Side-chain replacements in a minibinder against the tail terminator

The target is the tail terminator: MTDNGFPDALEKVIGALNTALPLAYVGDELPPQTALENRLPIVLVQDVPGGSRAVPWQAGGGPLIDVFAADFYILGRNREQSREYAARTRGILFSLVYRDDIEIKKVIEVSAFSRATDFNPRVKREHGEYHFHIGRDTA

The starting minibinder is: MIVVLTLTDEKGKETKYVVEGKNPKEAFSKLLKKIKSKRIRRIIRKAQRMAEENNLGPYWFFVIVLKIKPEDQ

The two are predicted to dock like this:
């Protein structure tokens, strides 16, 4: 059981991408392989295991900054589509700090989108990794 | 580049501004012409600088969502 404490953050990031990319399938799971090519372009958002958390003191309180780390995979019908959606995703991610409906304080580009290999040669993949600094809810 | 600004008032009513430009400077300049609030304009200029500093190009969607404050009138 991995409890990174950010299922709400993952859902909010996916929601923002869904709203901004209405022609893409955005989620934390791939569609079934038999339907995958029909759903392209796809934006897959996955938690990165072992993402760091800022905890000032184990036994004490105080202001805490949580870090949510995620891998982003863009799957496209061709290289042009995958690069287009990678660029669009990148812009949306950087804009998240300017949303009062999301508690993201900082977006860190750990790895910019770059070409990645897909098992299926008809699918072109881009991969990036972003970390998000999140303010904690007091309630 | 498409920039969407959504302003939400205390009752939850949304007002949306949508602008498009070839680059961040053009898109954000169009948005700034529509906004009178000094606070909101400052946030928009900060977003523009961030977009320029990170080489955000002409092909993507930039979304700003703010709650209106009394000083924005």
């Amino acid at each position: 059981m991995t409890d990174n404490g950010f299922p709400d953050a993952l859902e909010k990031v996916i929601g923002a991408l869904n709203t901004a990319l209405p022609l893409a399938y955005v989620g934390d799971e791939l569609p079934p392989q038999t339907a995958l090519e029909n759903r392209l372009p796809i934006v897959l958002v996955q938690d990165v295991p072992g993402g760091s958390r800022a905890v000032p003191w184990q036994a004490g309180g105080g202001p805490l900054i949580d870090v949510f780390a995620a891998d982003f995979y863009i799957l496209g019908r061709n290289r042009e589509q995958s690069r287009e959606y990678a660029a669009r995703t990148r812009g949306i991610l950087f804009s998240l700090v300017y949303r009062d409906d999301i508690e993201i304080k900082k977006v860190i580009e750990v790895s910019a989108f770059s070409r990645a290999t897909d098992f299926n040669p008809r699918v072109k993949r881009e991969h990036g990794e972003y970390h998000f600094h999140i303010g904690r809810d007091t309630a | 580049m498409i920039v969407v600004l959504t302003l939400t008032d205390e009752k939850g009513k949304e007002t949306k501004y949508v602008v498009e430009g070839k680059n961040p400077k053009e898109a954000f300049s169009k948005l700034l012409k529509k906004i009178k609030s000094k606070r909101i304009r400052r946030i928009i200029r900060k977003a523009q600088r961030m977009a320029e500093e990170n080489n955000l190009g002409p092909y993507w969607f930039f979304v700003i969502v703010l709650k209106i404050k009394p000083e924005d009138q």

All structures and binding effects here are computed rather than measured, and they may be mistaken.

Trial 1. Could you say whether Ala47Asp, in the binder's second helix, is predicted to favor binding?

Result: No, it is strongly unfavorable. Ala47 rests against target Tyr98, whereas the variant cannot be placed reliably on the target. A charged carboxylate probably suits this spot beside an aromatic ring poorly. The starting design remains the current lead.

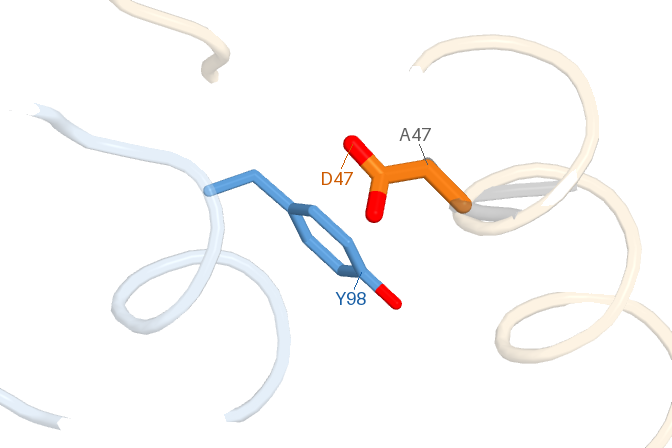
Ala47Asp is overlaid on the earlier pose near target Tyr98, with the old side chain gray, the new one orange and the target blue. In every panel, a dashed line is a polar contact in that particular model; the text follows the consensus of the predictions, so the two can differ.

Trial 2. Is the Ala47Leu variant predicted to bind worse than the current lead?

Result: Yes, far worse, and it is dropped. Again no dependable binding arrangement emerges. Leucine is uncharged, so size may be the shared problem: the space beside target Tyr98 seems to fit little more than alanine's methyl group.

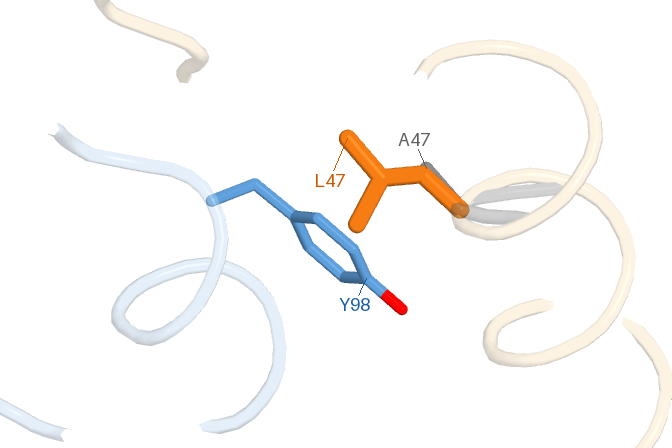
Ala47Leu is overlaid on the earlier pose beside target Tyr98.

Trial 3. Does Tyr59Phe/Val65Leu bring about stronger predicted binding than the current lead's?

Result: No, predicted binding weakens sharply, and neither replacement is kept. The binder's loop residue Tyr59 grazes target Arg88. Val65, in its third strand, forms backbone hydrogen bonds with target Tyr98 and Asp100 and lies against Arg99 and Asp101. The variant's placement is uncertain, and the effects of the lost hydroxyl and the larger strand residue cannot be separated.

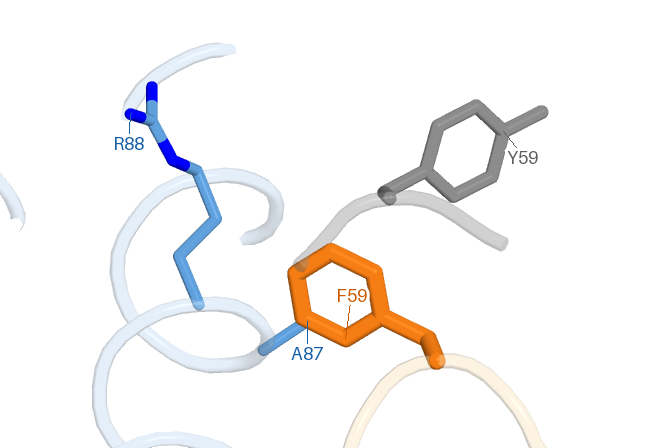
Tyr59Phe is overlaid on the earlier pose near target Ala87 and Arg88.

Trial 4. Does Met50Asn/Phe61Ile reduce the binder's predicted affinity for the target?

Result: No, it raises predicted affinity greatly, and this variant becomes the current lead. In the second helix, Met50 lies against target Phe94 and Tyr98; Asn50 gives up Phe94 but adds a hydrogen bond to Tyr98. In the third strand, Phe61 touches target Ala20 and Ile92; Ile61 gives up Ala20 but adds a backbone hydrogen bond with Ile92. Isoleucine's preference for strands may help, though either replacement could account for the gain.

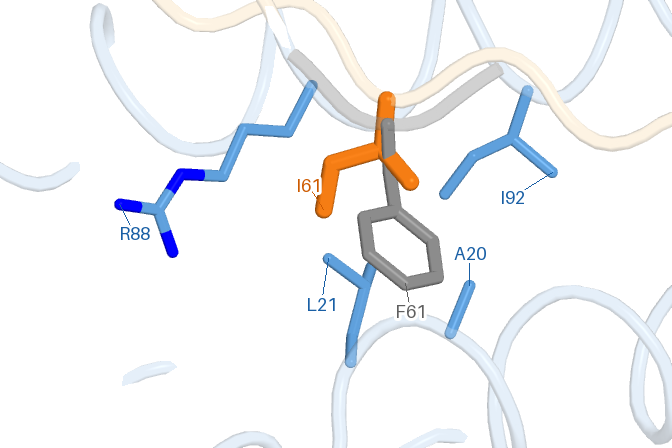
Phe61Ile is shown with target Ala20, Leu21, Arg88 and Ile92.

Trial 5. Assume Val65Glu is introduced. Is binding predicted to drop?

Result: Yes, it is predicted to drop, so valine stays. Glu65 keeps the backbone bonds and forms a salt bridge with target Arg99, but it stops packing against target Asp101 and brings a like charge near it. Those costs apparently outweigh the new attraction.

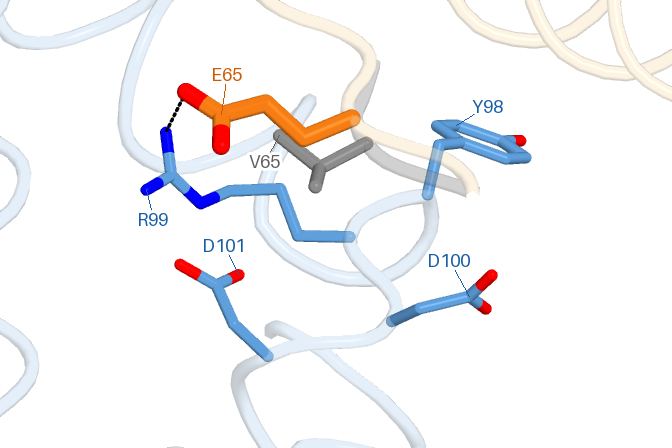
Val65Glu is shown with target Tyr98, Arg99, Asp100 and Asp101.

Trial 6. Could you say whether Val65Thr is a favorable change for modelled binding?

Result: No, it is unfavorable and is set aside. Threonine preserves the backbone bonds and the contact with target Arg99, but packing against Asp101 disappears, as does a backbone hydrogen bond between binder Lys46 and target Tyr98. Since threonine resembles valine in shape, its polarity may be responsible.

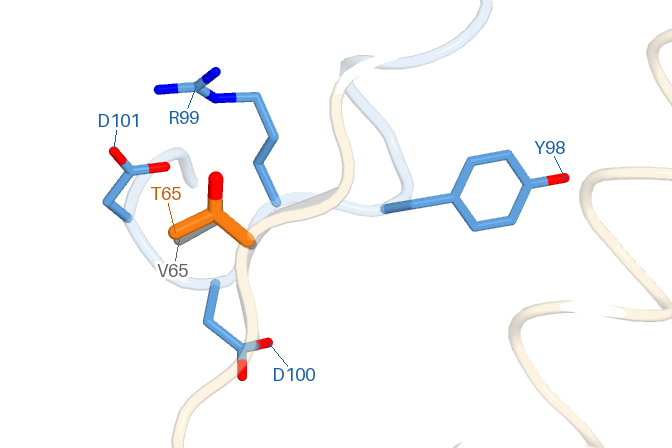
Val65Thr appears beside target Tyr98 through Asp101.

Trial 7. Is the Val65Lys variant expected to bind worse than the current lead?

Result: No, they are comparable, and valine is retained. Lys65 keeps valine's backbone bonds and packing, and binder Trp60 gains contact with target Arg90. The lysine forms a salt bridge with target Asp101 but sits near the positive Arg99, so attraction and repulsion may roughly cancel.

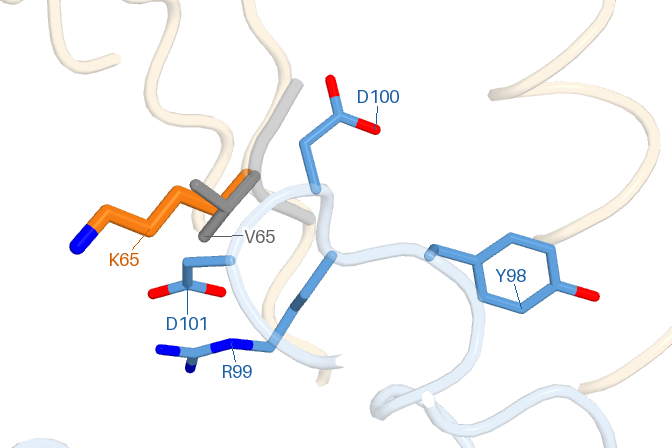
Val65Lys appears beside target Tyr98 through Asp101.

Trial 8. Does Ala47Ile bring about stronger computed binding than the current lead's?

Result: No, computed binding becomes much weaker, so alanine stays. Ile47 still meets target Tyr98, and binder Trp60 gains contact with target Arg90, but binder Asn54 loses its backbone hydrogen bond to that arginine. The added bulk plausibly shifts how the helix sits.

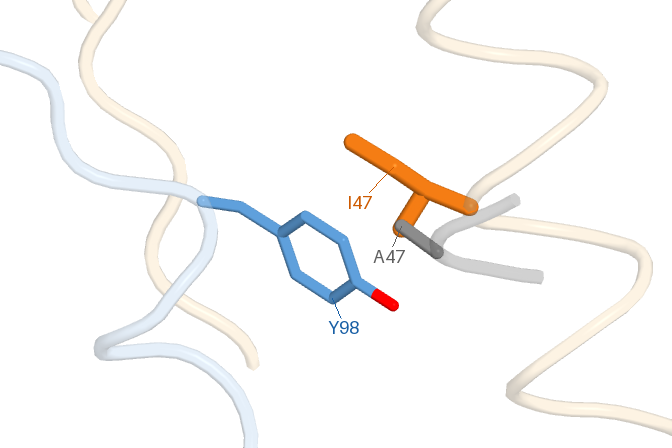
Ala47Ile is shown next to target Tyr98.

Trial 9. Does Leu56Phe, in a binder loop, reduce predicted affinity for the target?

Result: No, it raises predicted affinity and joins the current lead. Leu56 leans on target Arg90, while the larger, aromatic Phe56 makes no consistent target contact in this model. The contacts do not explain the gain.

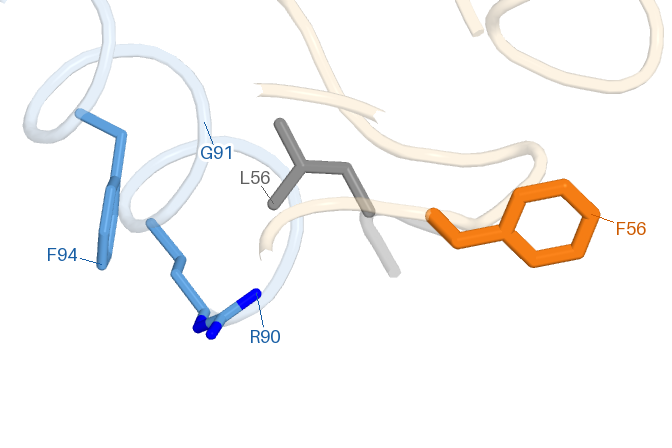
Leu56Phe is shown with target Arg90, Gly91 and Phe94.

Trial 10. Assume Ala47Leu/Leu66Ser is introduced. Is binding predicted to drop?

Result: Yes, it is predicted to drop steeply, and the pair is discarded. In the third strand, Leu66 only brushes target Tyr98 and Asp100, whereas Ser66 hydrogen-bonds to Asp100. Leu47 still touches Tyr98, but binder Asn50 and Phe62 lose their contacts with it. Crowding at position 47 would fit the earlier trials, although serine's effect is not isolated.

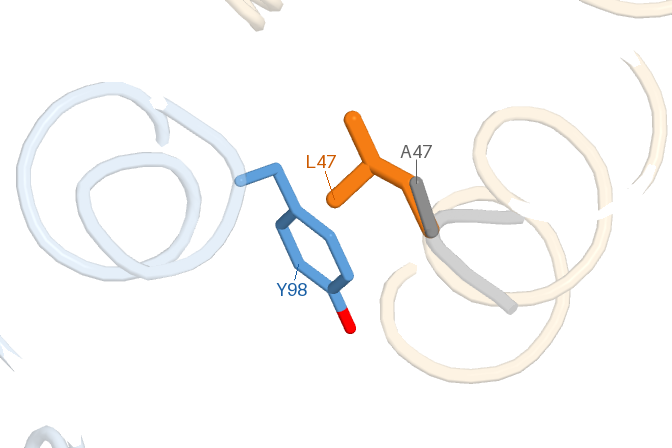
Ala47Leu is shown next to target Tyr98.

Trial 11. Could you say whether Ala47Leu/Asn55Glu is predicted to favor binding?

Result: No, it is strongly unfavorable, and the current lead stands. The binder's loop residue Asn55 skims target Arg90, while Glu55 finds no lasting partner. Leu47 stays against target Tyr98, but binder Asn50 no longer packs there, and binder Asn54 loses its hold on target Arg90 and Phe94. Leucine is the likelier cause, given its poor showing alone.

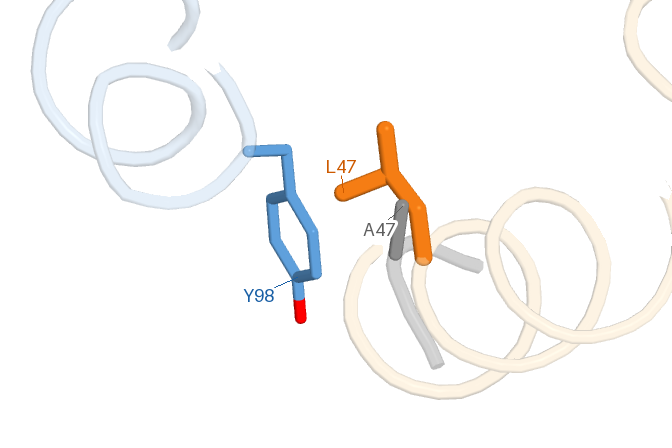
Ala47Leu appears with target Tyr98.

Trial 12. Is the Trp60Ala variant predicted to bind worse than the current lead?

Result: No, it is far better and becomes the current lead. The binder's loop residue Trp60 rests on target Ala87; Ala60 only grazes Ala87 and Arg88, and binder Asn50 and Phe62 stop packing against target Tyr98. These losses do not explain the improvement. Removing the bulky indole may let the loop settle, since binder Phe56 lies against target Arg90, Gly91 and Phe94 in this design.

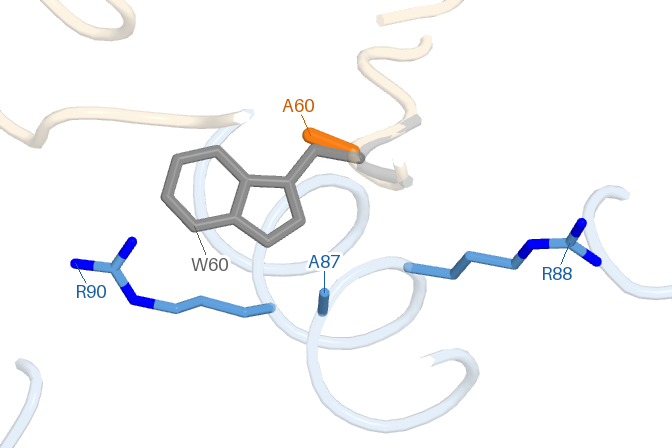
Trp60Ala is shown with target Ala87, Arg88 and Arg90.

Trial 13. Does Asn50Val bring about stronger predicted binding than the current lead's?

Result: No, predicted binding is about the same, and asparagine stays. Valine's side chain cannot replace the hydrogen bond to target Tyr98 and only lightly touches that residue and Phe94. The bond therefore seems dispensable here.

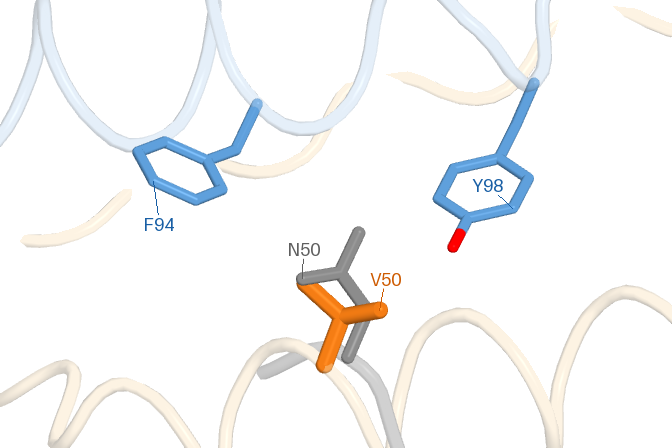
Asn50Val is shown with target Phe94 and Tyr98.

Trial 14. Does Tyr59Arg reduce the binder's expected affinity for the target?

Result: No, expected affinity stays roughly level, and tyrosine is retained. Tyr59 lies against target Glu84 in the current lead. Arg59 keeps that contact, reaches target Ala87 and forms a salt bridge with Glu80. The cost of ordering and partly desolvating a long, charged side chain may offset these additions.

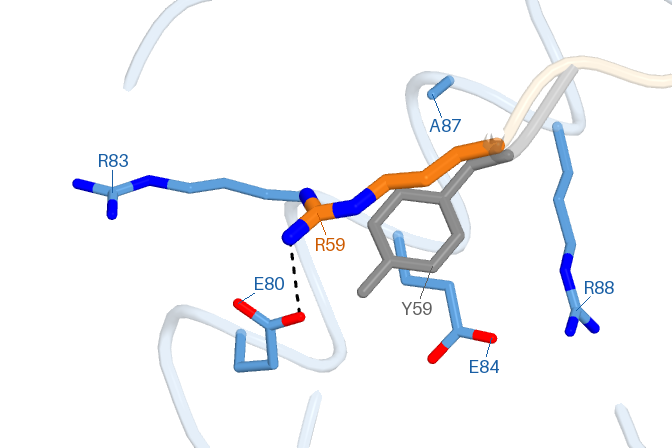
Tyr59Arg is shown with target Glu80, Arg83, Glu84, Ala87 and Arg88.

Trial 15. Assume Phe56Asp/Val65Glu is introduced. Is binding predicted to drop?

Result: Yes, a large drop is predicted, and neither replacement is kept. Asp56 trades the ring's packing on target Arg90, Gly91 and Phe94 for a salt bridge with Arg90. Glu65 again pairs with target Arg99 while approaching the negative Asp101. Binder Ile43 and Asn50 gain packing against target Tyr98 without rescuing the variant. Val65Glu was unfavorable alone in an earlier lead, and losing the ring may add to the damage.

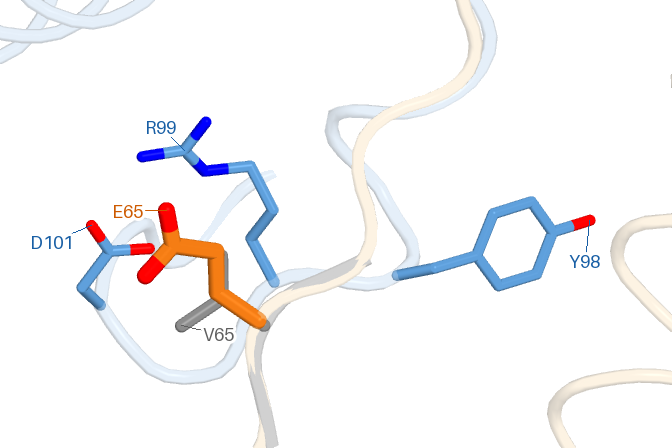
Val65Glu is shown with target Tyr98, Arg99 and Asp101.

Trial 16. Could you say whether Phe62Ser, in the binder's third strand, is predicted to favor binding?

Result: It is about neutral, and phenylalanine stays. Phe62 covers target Gly91, Phe94 and Ser95, whereas Ser62 just brushes Gly91 and Ser95. Binder Ile43 and Asn50 gain packing against target Tyr98, while Asn50 loses its hydrogen bond there and binder Phe56 leaves target Arg90. These shifts may balance, or the ring may contribute little.

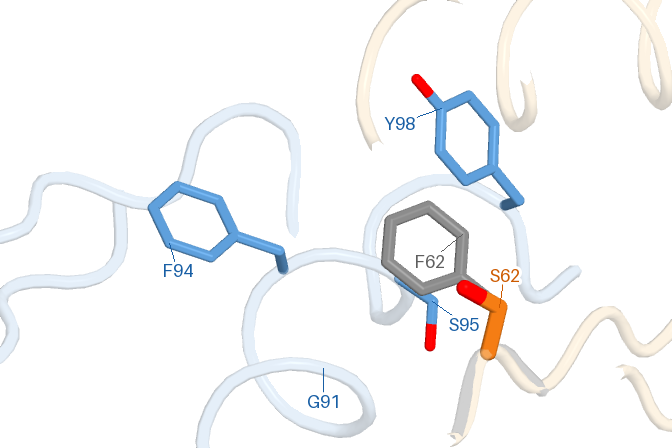
Phe62Ser is shown with target Gly91, Phe94, Ser95 and Tyr98.

Trial 17. Is the Phe62Met variant predicted to bind worse than the current lead?

Result: No, they are comparable, and the current lead stands. Flexible, nonpolar Met62 keeps contact with target Ser95 and exchanges Gly91 and Phe94 for Tyr98, which binder Ile43 also reaches. Together with the serine result, this suggests a tolerant position.

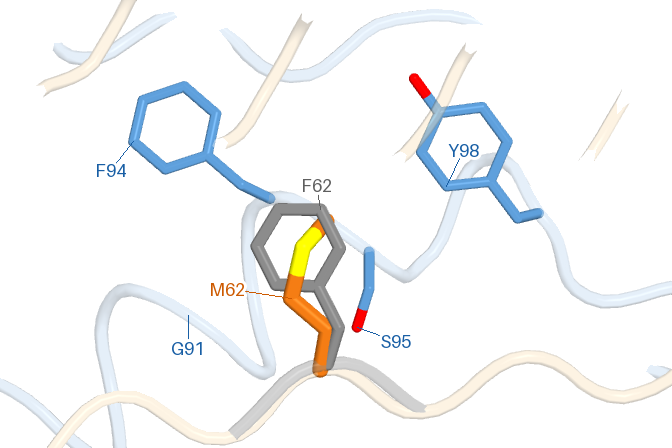
Phe62Met is shown with target Gly91, Phe94, Ser95 and Tyr98.

The best design overall carries Met50Asn/Leu56Phe/Trp60Ala/Phe61Ile, has a confidently modelled interface and is predicted to bind far better than the start: MIVVLTLTDEKGKETKYVVEGKNPKEAFSKLLKKIKSKRIRRIIRKAQRNAEENNFGPYAIFVIVLKIKPEDQ

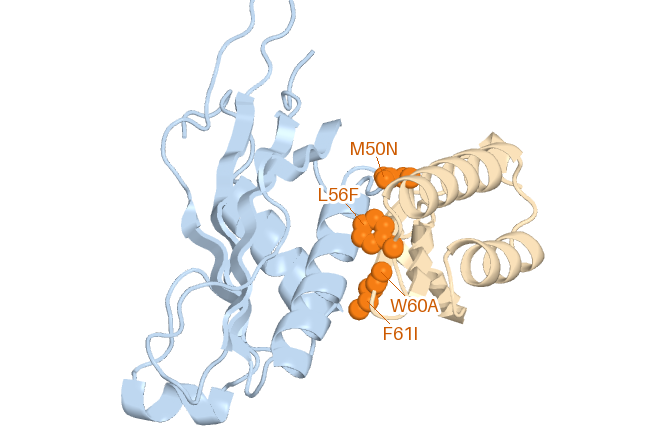
The whole final complex shows the target in pale blue and the binder in pale orange, with side chains that differ from the start as orange spheres.

The predictions favor a binder strand held by backbone hydrogen bonds, joining Ile61, Val63, Val65 and Lys67 to target Ile92, Ser95, Tyr98 and Asp100. Binder Ala47 and Ile64 pack against target Tyr98, while binder Asn54 and Phe56 engage target Arg90 and Phe94.

On the binder, they favor small alanines at 47 and 60, phenylalanine over leucine at 56, and isoleucine at 61, though that was tested only alongside Asn50. Position 65 does best with valine or lysine, both of which pack against target Arg99 and Asp101. Positions 50, 59 and 62 tolerate the single replacements tried. The predictions argue against larger side chains at 47, tryptophan at 60, and glutamate or threonine at 65. They also give no reason to trade packing for a salt bridge, since no variant that gained one improved on the current lead.